The target was YafO, an mRNA interferase toxin from Pseudomonas. The site addressed by the 74-residue minibinder combined helix, strand and loop, with hydrophobic side chains lying among charged ones.

Target sequence: MSVVVEFNSETYEALFQDVLADYPGLLSTLVTDFTRYISSDRLWLPQYFGREAAYVKPEAALDAGLMHIHIALPPTVFPDKRPQHDRTCPMGSPQQDAALVYTQGLFEENRYSLIAFLHPNAHGKAREREIMNYLVRVANRFRDRY

Starting binder sequence: SEEAQYNRLLKAFAQAMIADYRRRLRNGSPFLTVEEAIEAFKASISGEDAAFVERHRERFRRLGKRYSFMLGTN

On the binder's first helix, Asn7, Lys11 and Ile18 rested against target Phe107, Leu106 and Leu62, respectively, and Arg22 engaged target Glu59 and Asp63. Its third helix ran along the target segment from Gln104 to Glu109 and also reached Arg42, Leu62, Gly65 and Arg143. All structures and binding changes described here were computed rather than measured. Each variant was made from, and compared with, the best design so far, termed the baseline.

## Variant 1: Y67T

With Y67T introduced, the predicted affinity of the binder rose. Tyr67, on the binder's third helix, had donated or accepted a hydrogen bond with target Arg143, whereas threonine made no lasting contact. That bond was evidently dispensable, although the contacts did not explain the gain. The edit was carried forward.

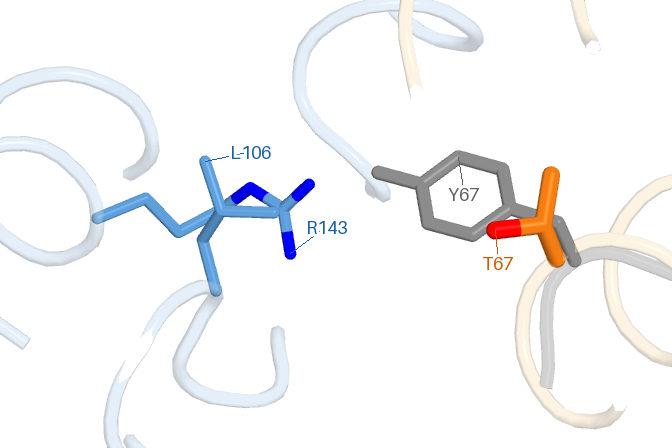
Y67T near target Leu106 and Arg143, with the old side chain in gray, the new one in orange and target residues in blue. Here and below, any dashes link polar atoms that lie close in one sampled model; the text goes by what most predictions agree on, which may be fewer bonds.

## Variant 2: A14E and R59L

Following A14E and R59L, the complex showed greatly improved binding in the prediction. On the binder's first helix, Ala14 had only grazed target Leu106; glutamate lay against it and formed a salt bridge with target Arg143. On the third helix, Leu59 gave up the arginine's bonds to target Glu109 and the backbone of Leu106 and Phe107, while binder Arg66 traded its hydrogen bond with target Gln104 for contacts with Leu106 and Glu109. The new charge pair plausibly drove the gain, though this variant alone could not separate the edits. Both entered the baseline.

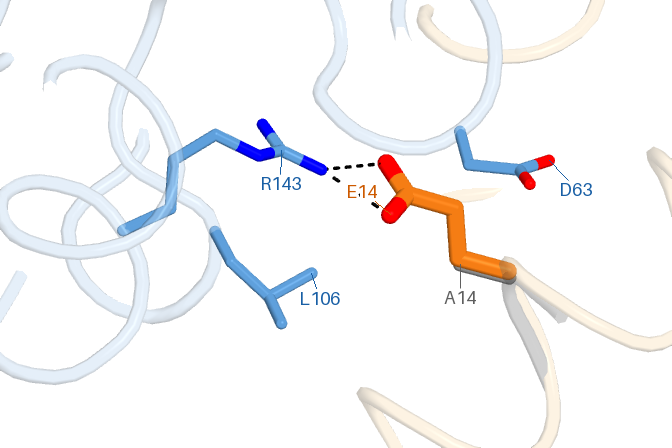
A14E beside target Asp63, Leu106 and Arg143.

## Variant 3: R66F and F69D

The computed effect of R66F and F69D was a large reduction in target engagement. Binder Arg66 had bonded to the backbone of target Gly105 and Leu106, and binder Phe69 had covered target Arg42 and Glu52. The variant could not be placed reliably, so repulsion between the new aspartate and target Glu52 remained only a possibility. Neither edit was kept.

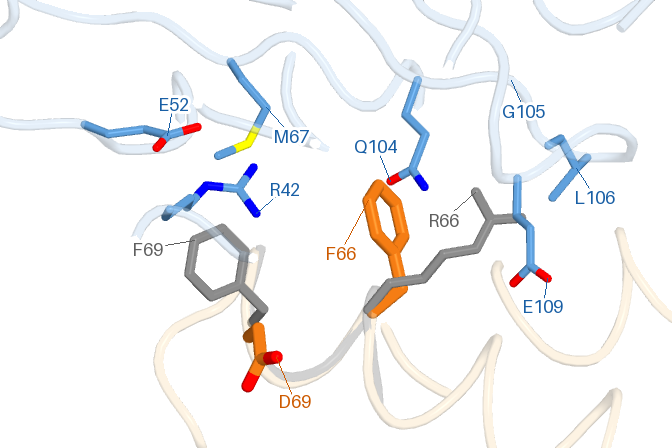
R66F and F69D laid onto the earlier pose, near target Arg42, Glu52, Gln104 and Leu106.

## Variant 4: E14W and L63M

The variant carrying E14W and L63M was predicted to bind about as well as the baseline. Binder Trp14 lost the salt bridge but spread across target Gly65, Leu106 and Arg143 and hydrogen-bonded to the Asp63 backbone. Binder Met63, like the leucine before it, met target Leu106. Broader packing may have compensated for the missing charge pair. The baseline was unchanged.

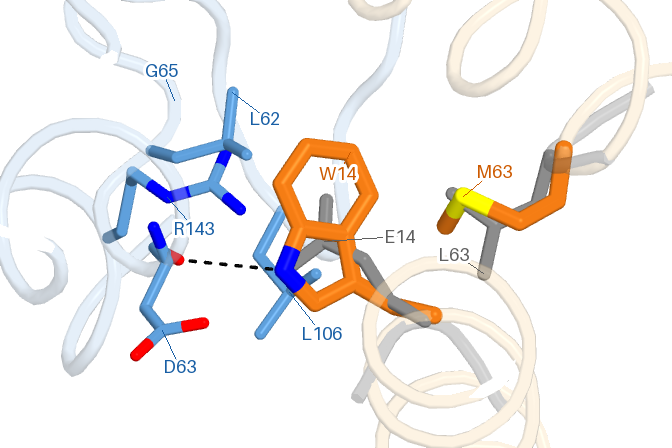
E14W and L63M among target Asp63, Gly65, Leu106 and Arg143.

## Variant 5: N7D and E14L

For N7D with E14L, modelled binding worsened sharply. Binder Asp7 kept the asparagine's contact with target Phe107, but Leu14 could form no salt bridge and scarcely reached target Leu106 or Arg143. The pose shifted, and binder Arg62, Leu63 and Phe69 each lost packing. Leucine seemingly offered neither glutamate's charge nor tryptophan's reach, although N7D may have contributed. Both were discarded.

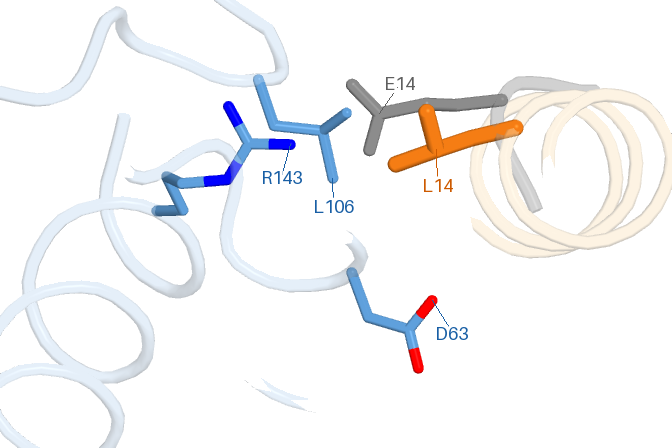
E14L with target Asp63, Leu106 and Arg143.

## Variant 6: K11Y

With K11Y in place, expected affinity fell steeply. In the baseline, binder Lys11 lay along target Leu106 and paired with Asp144. Tyrosine instead met target Asn121, in a different binding pose. Lysine's flexible carbon chain and charged tip probably suited these neighbouring hydrophobic and acidic residues better than a neutral ring, and it was retained.

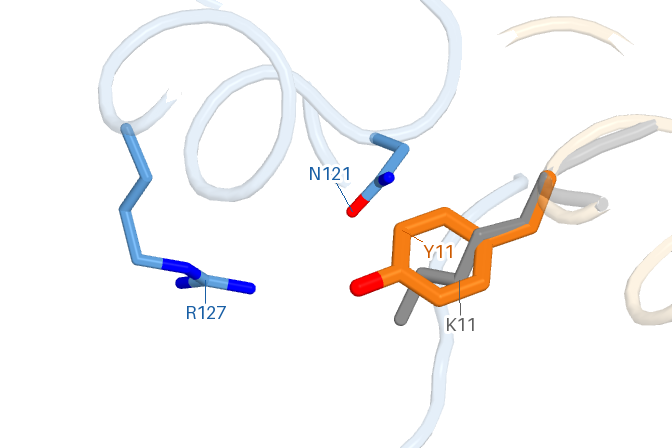
K11Y near target Asn121 and Arg127, with the old binder laid onto the new pose.

## Variant 7: E14Q, I18R and Y21M

After E14Q, I18R and Y21M, predicted binding was severely impaired. These first-helix edits removed the charge facing target Arg143, put a charge where binder Ile18 had met target Leu62, and replaced a tyrosine that only brushed the same leucine. No dependable pose emerged, and the loss could not be assigned to one edit. The baseline stood.

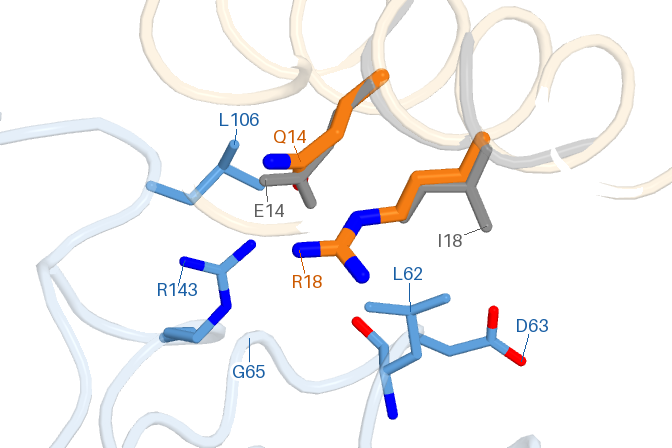
E14Q and I18R laid onto the earlier pose, near target Leu62, Leu106 and Arg143.

## Variant 8: L59R

L59R improved computed target engagement relative to the baseline. Binder Leu59 had made no stable contact, whereas the restored arginine hydrogen-bonded to the backbone of target Leu106 and formed a salt bridge with Glu109. Binder Arg66 lost its contacts with those residues and lay near the like charge of target Arg143. A long, positive hydrogen-bond donor appeared to suit this loop. The edit was kept, and the result identified A14E as the source of the gain in variant 2.

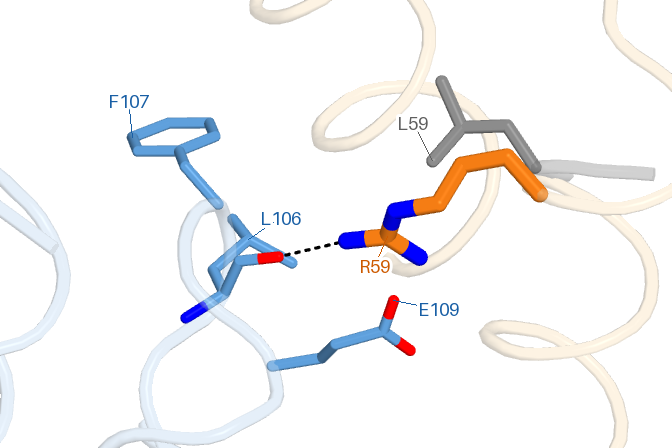
L59R beside target Leu106, Phe107 and Glu109.

## Variant 9: E3Q, Y6L and R66Q

The E3Q, Y6L and R66Q variant was predicted to be a stronger binder than the baseline. Binder positions 3 and 6 made no persistent target contact before or after. Binder Gln66 preserved the hydrogen bonds to target Gln104 and the Gly105 backbone without placing a positive charge near Arg143. Relief of repulsion was a reasonable explanation, though R66Q was not tested alone. All three were carried forward.

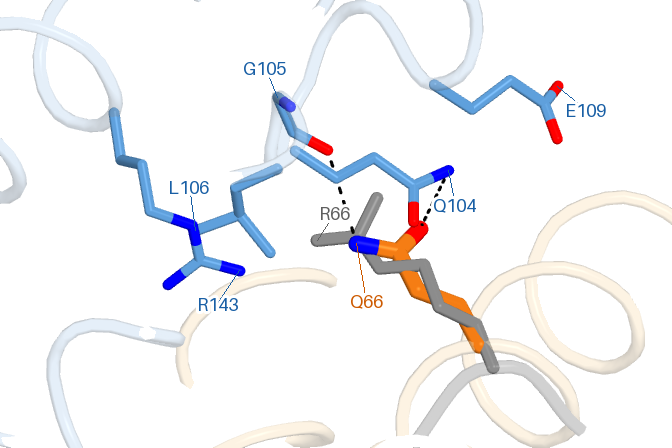
R66Q near target Gln104, Gly105 and Arg143.

## Variant 10: E14D

In the case of E14D, modelled binding held about level. Though shorter, binder Asp14 retained both the packing against target Leu106 and the salt bridge with Arg143, suggesting that either acid could span the gap. Glutamate remained in the baseline.

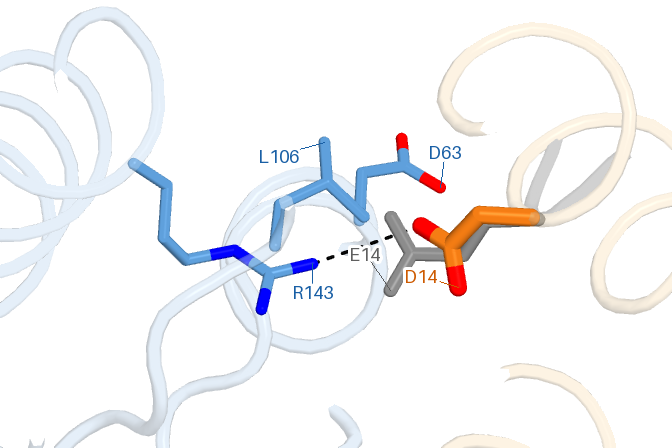
E14D alongside target Asp63, Leu106 and Arg143.

## Variant 11: E14P, R62L and F69H

Once E14P, R62L and F69H were introduced, predicted affinity dropped far below the baseline. Binder Pro14 and Leu62 lost the salt bridges to target Arg143 and Glu109, respectively, and proline may also have distorted the first helix. Binder His69 gained hydrogen bonds to target Arg42 and Glu52 but lost the contact with Met67. The individual costs were unresolved, and none of the edits was adopted.

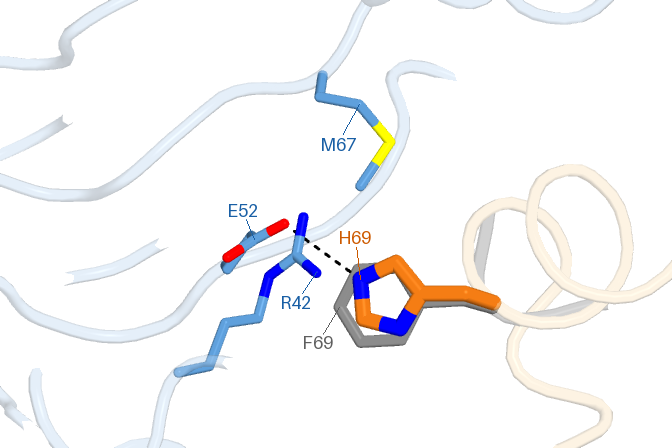
F69H with target Arg42, Glu52 and Met67.

## Variant 12: Q66Y

Following Q66Y, the complex showed essentially unchanged computed binding. Binder Tyr66 still leaned on target Gln104 but lost the glutamine's hydrogen bonds, and binder Arg59 lost a bond to the target Phe107 backbone. Ring packing may have made up the difference. This tolerance of an aromatic residue also cast suspicion on F69D in variant 3. Glutamine was retained.

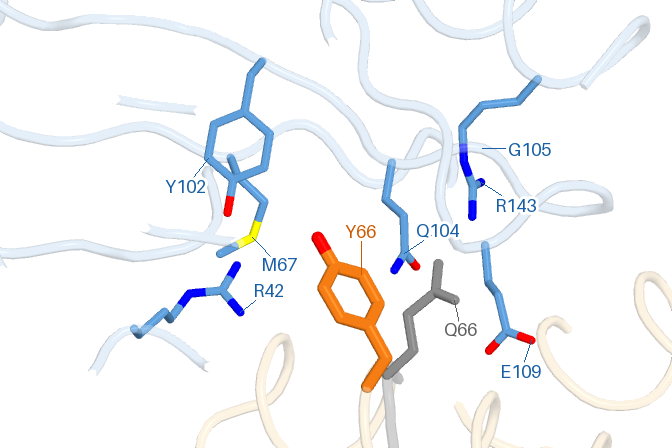
Q66Y among target Tyr102, Gln104, Gly105 and Glu109.

## Variant 13: L10M and M70Y

Together, L10M and M70Y reduced predicted target engagement. Binder Met10 settled against target Phe107, which leucine had hardly reached. Binder Tyr70 kept the methionine's contacts with target Gly65 and Met67 and bonded to Gln104, but left Leu62. Losing that hydrophobic contact may have outweighed the gains, which included a salt bridge from binder Lys11 to target Asp144, but either edit could have been responsible. Both were set aside.

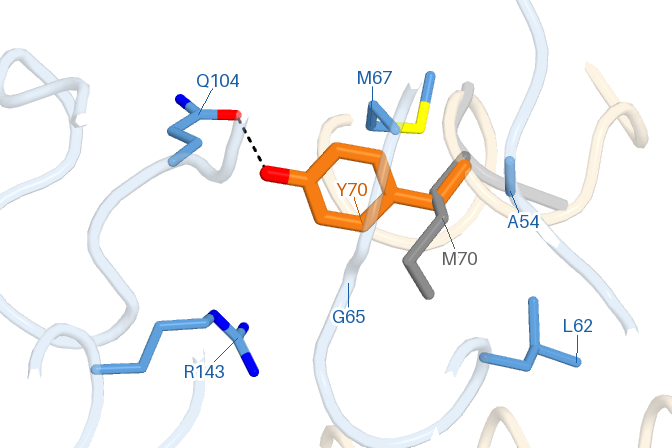
M70Y near target Leu62, Gly65, Met67 and Gln104.

## Variant 14: G47P

The G47P variant differed little from the baseline in expected binding. Neither glycine nor proline at this position in the binder's third helix made sustained contact with the target, which probably explained the tolerance. The edit was not carried forward.

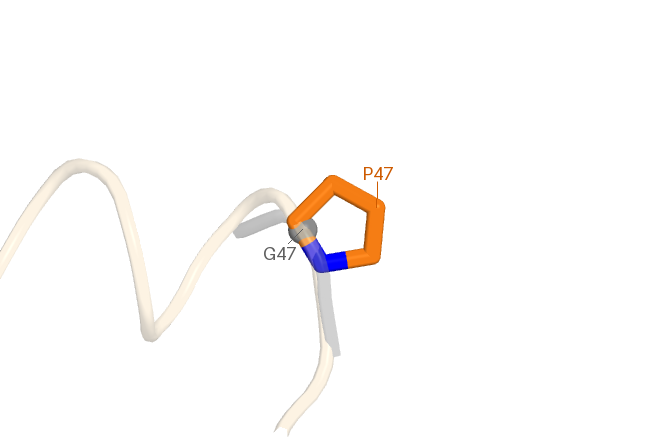
G47P, with no target residue close enough to be drawn.

## Variant 15: I18E

For I18E, predicted binding worsened greatly. Binder Ile18 had rested against target Leu62, and with glutamate there the binder had no reliable placement. This single edit suggested that a charge was a poor partner for the leucine's nonpolar surface. Isoleucine was kept.

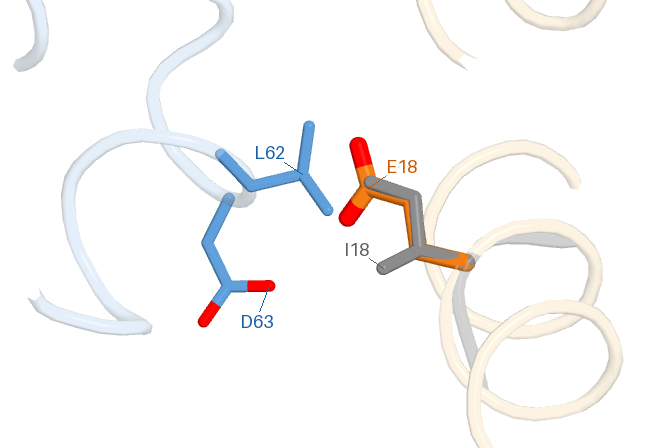
I18E laid onto the earlier pose, beside target Leu62 and Asp63.

## Variant 16: I18K and F69W

With I18K and F69W introduced, computed affinity fell sharply. Binder Lys18 exchanged packing against target Leu62 for backbone hydrogen bonds to Leu62 and Asp63, and brought its charge close to Arg143. Binder Met70 also lost touch with target Leu62, while binder Trp69 kept the phenylalanine's partners. I18K was thus the likelier cause, in keeping with the other charged replacements there, though it was not isolated. Neither edit was retained.

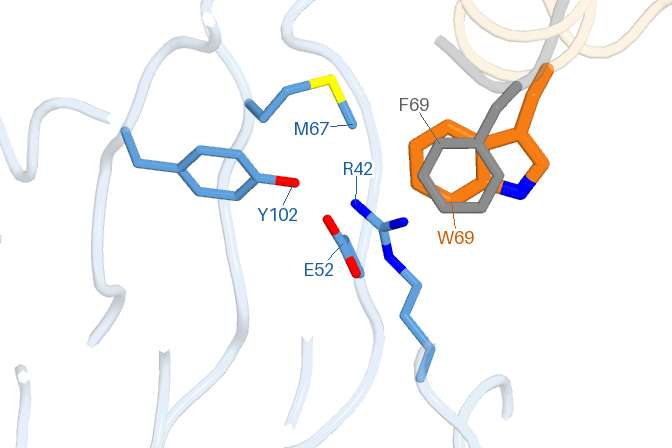
F69W with target Arg42, Glu52, Met67 and Tyr102.

## The final design and the target's preferences

Variant 9 ranked best overall. It differed from the start by E3Q, Y6L, A14E, R66Q and Y67T, and was predicted to bind far better, with a confidently modelled interface.

Final binder sequence: SEQAQLNRLLKAFEQAMIADYRRRLRNGSPFLTVEEAIEAFKASISGEDAAFVERHRERFRRLGKQTSFMLGTN

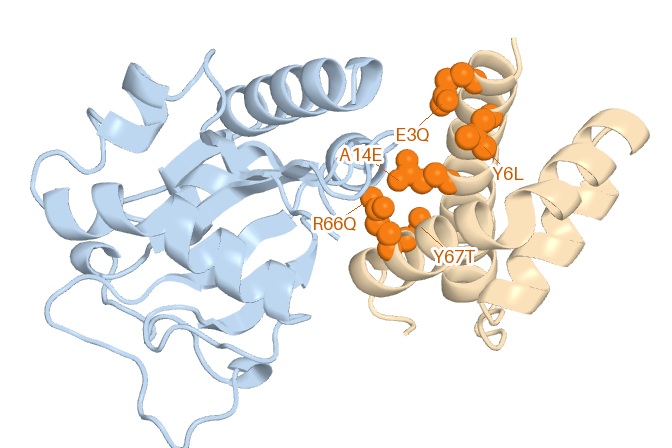
The final complex, with the target in pale blue, the binder in pale orange and side chains that differ from the start as orange spheres.

The predictions favoured hydrophobic packing bordered by complementary charges. Binder Ile18, Met70 and Leu71 covered target Leu62, binder Leu63 met target Leu106, and binder Phe69 lay across target Arg42, Glu52 and Met67. Around these, the preferred binder residues were an acid at position 14 facing target Arg143, lysine at 11 beside target Leu106, and arginine at 59 for the target's loop backbone, with binder Arg62 pairing with target Glu109. Tryptophan was tolerated at binder position 14 alongside L63M, neutral glutamine or tyrosine served at 66, and threonine was preferred to tyrosine at 67.

The predictions argued against a charge at binder position 18 and tyrosine at 11. Less certainly, because these came with other edits, they disfavoured leucine, glutamine or proline at 14 and replacement of binder Phe69 or Met70. New hydrogen bonds did not rescue variants that gave up packing against target Leu62.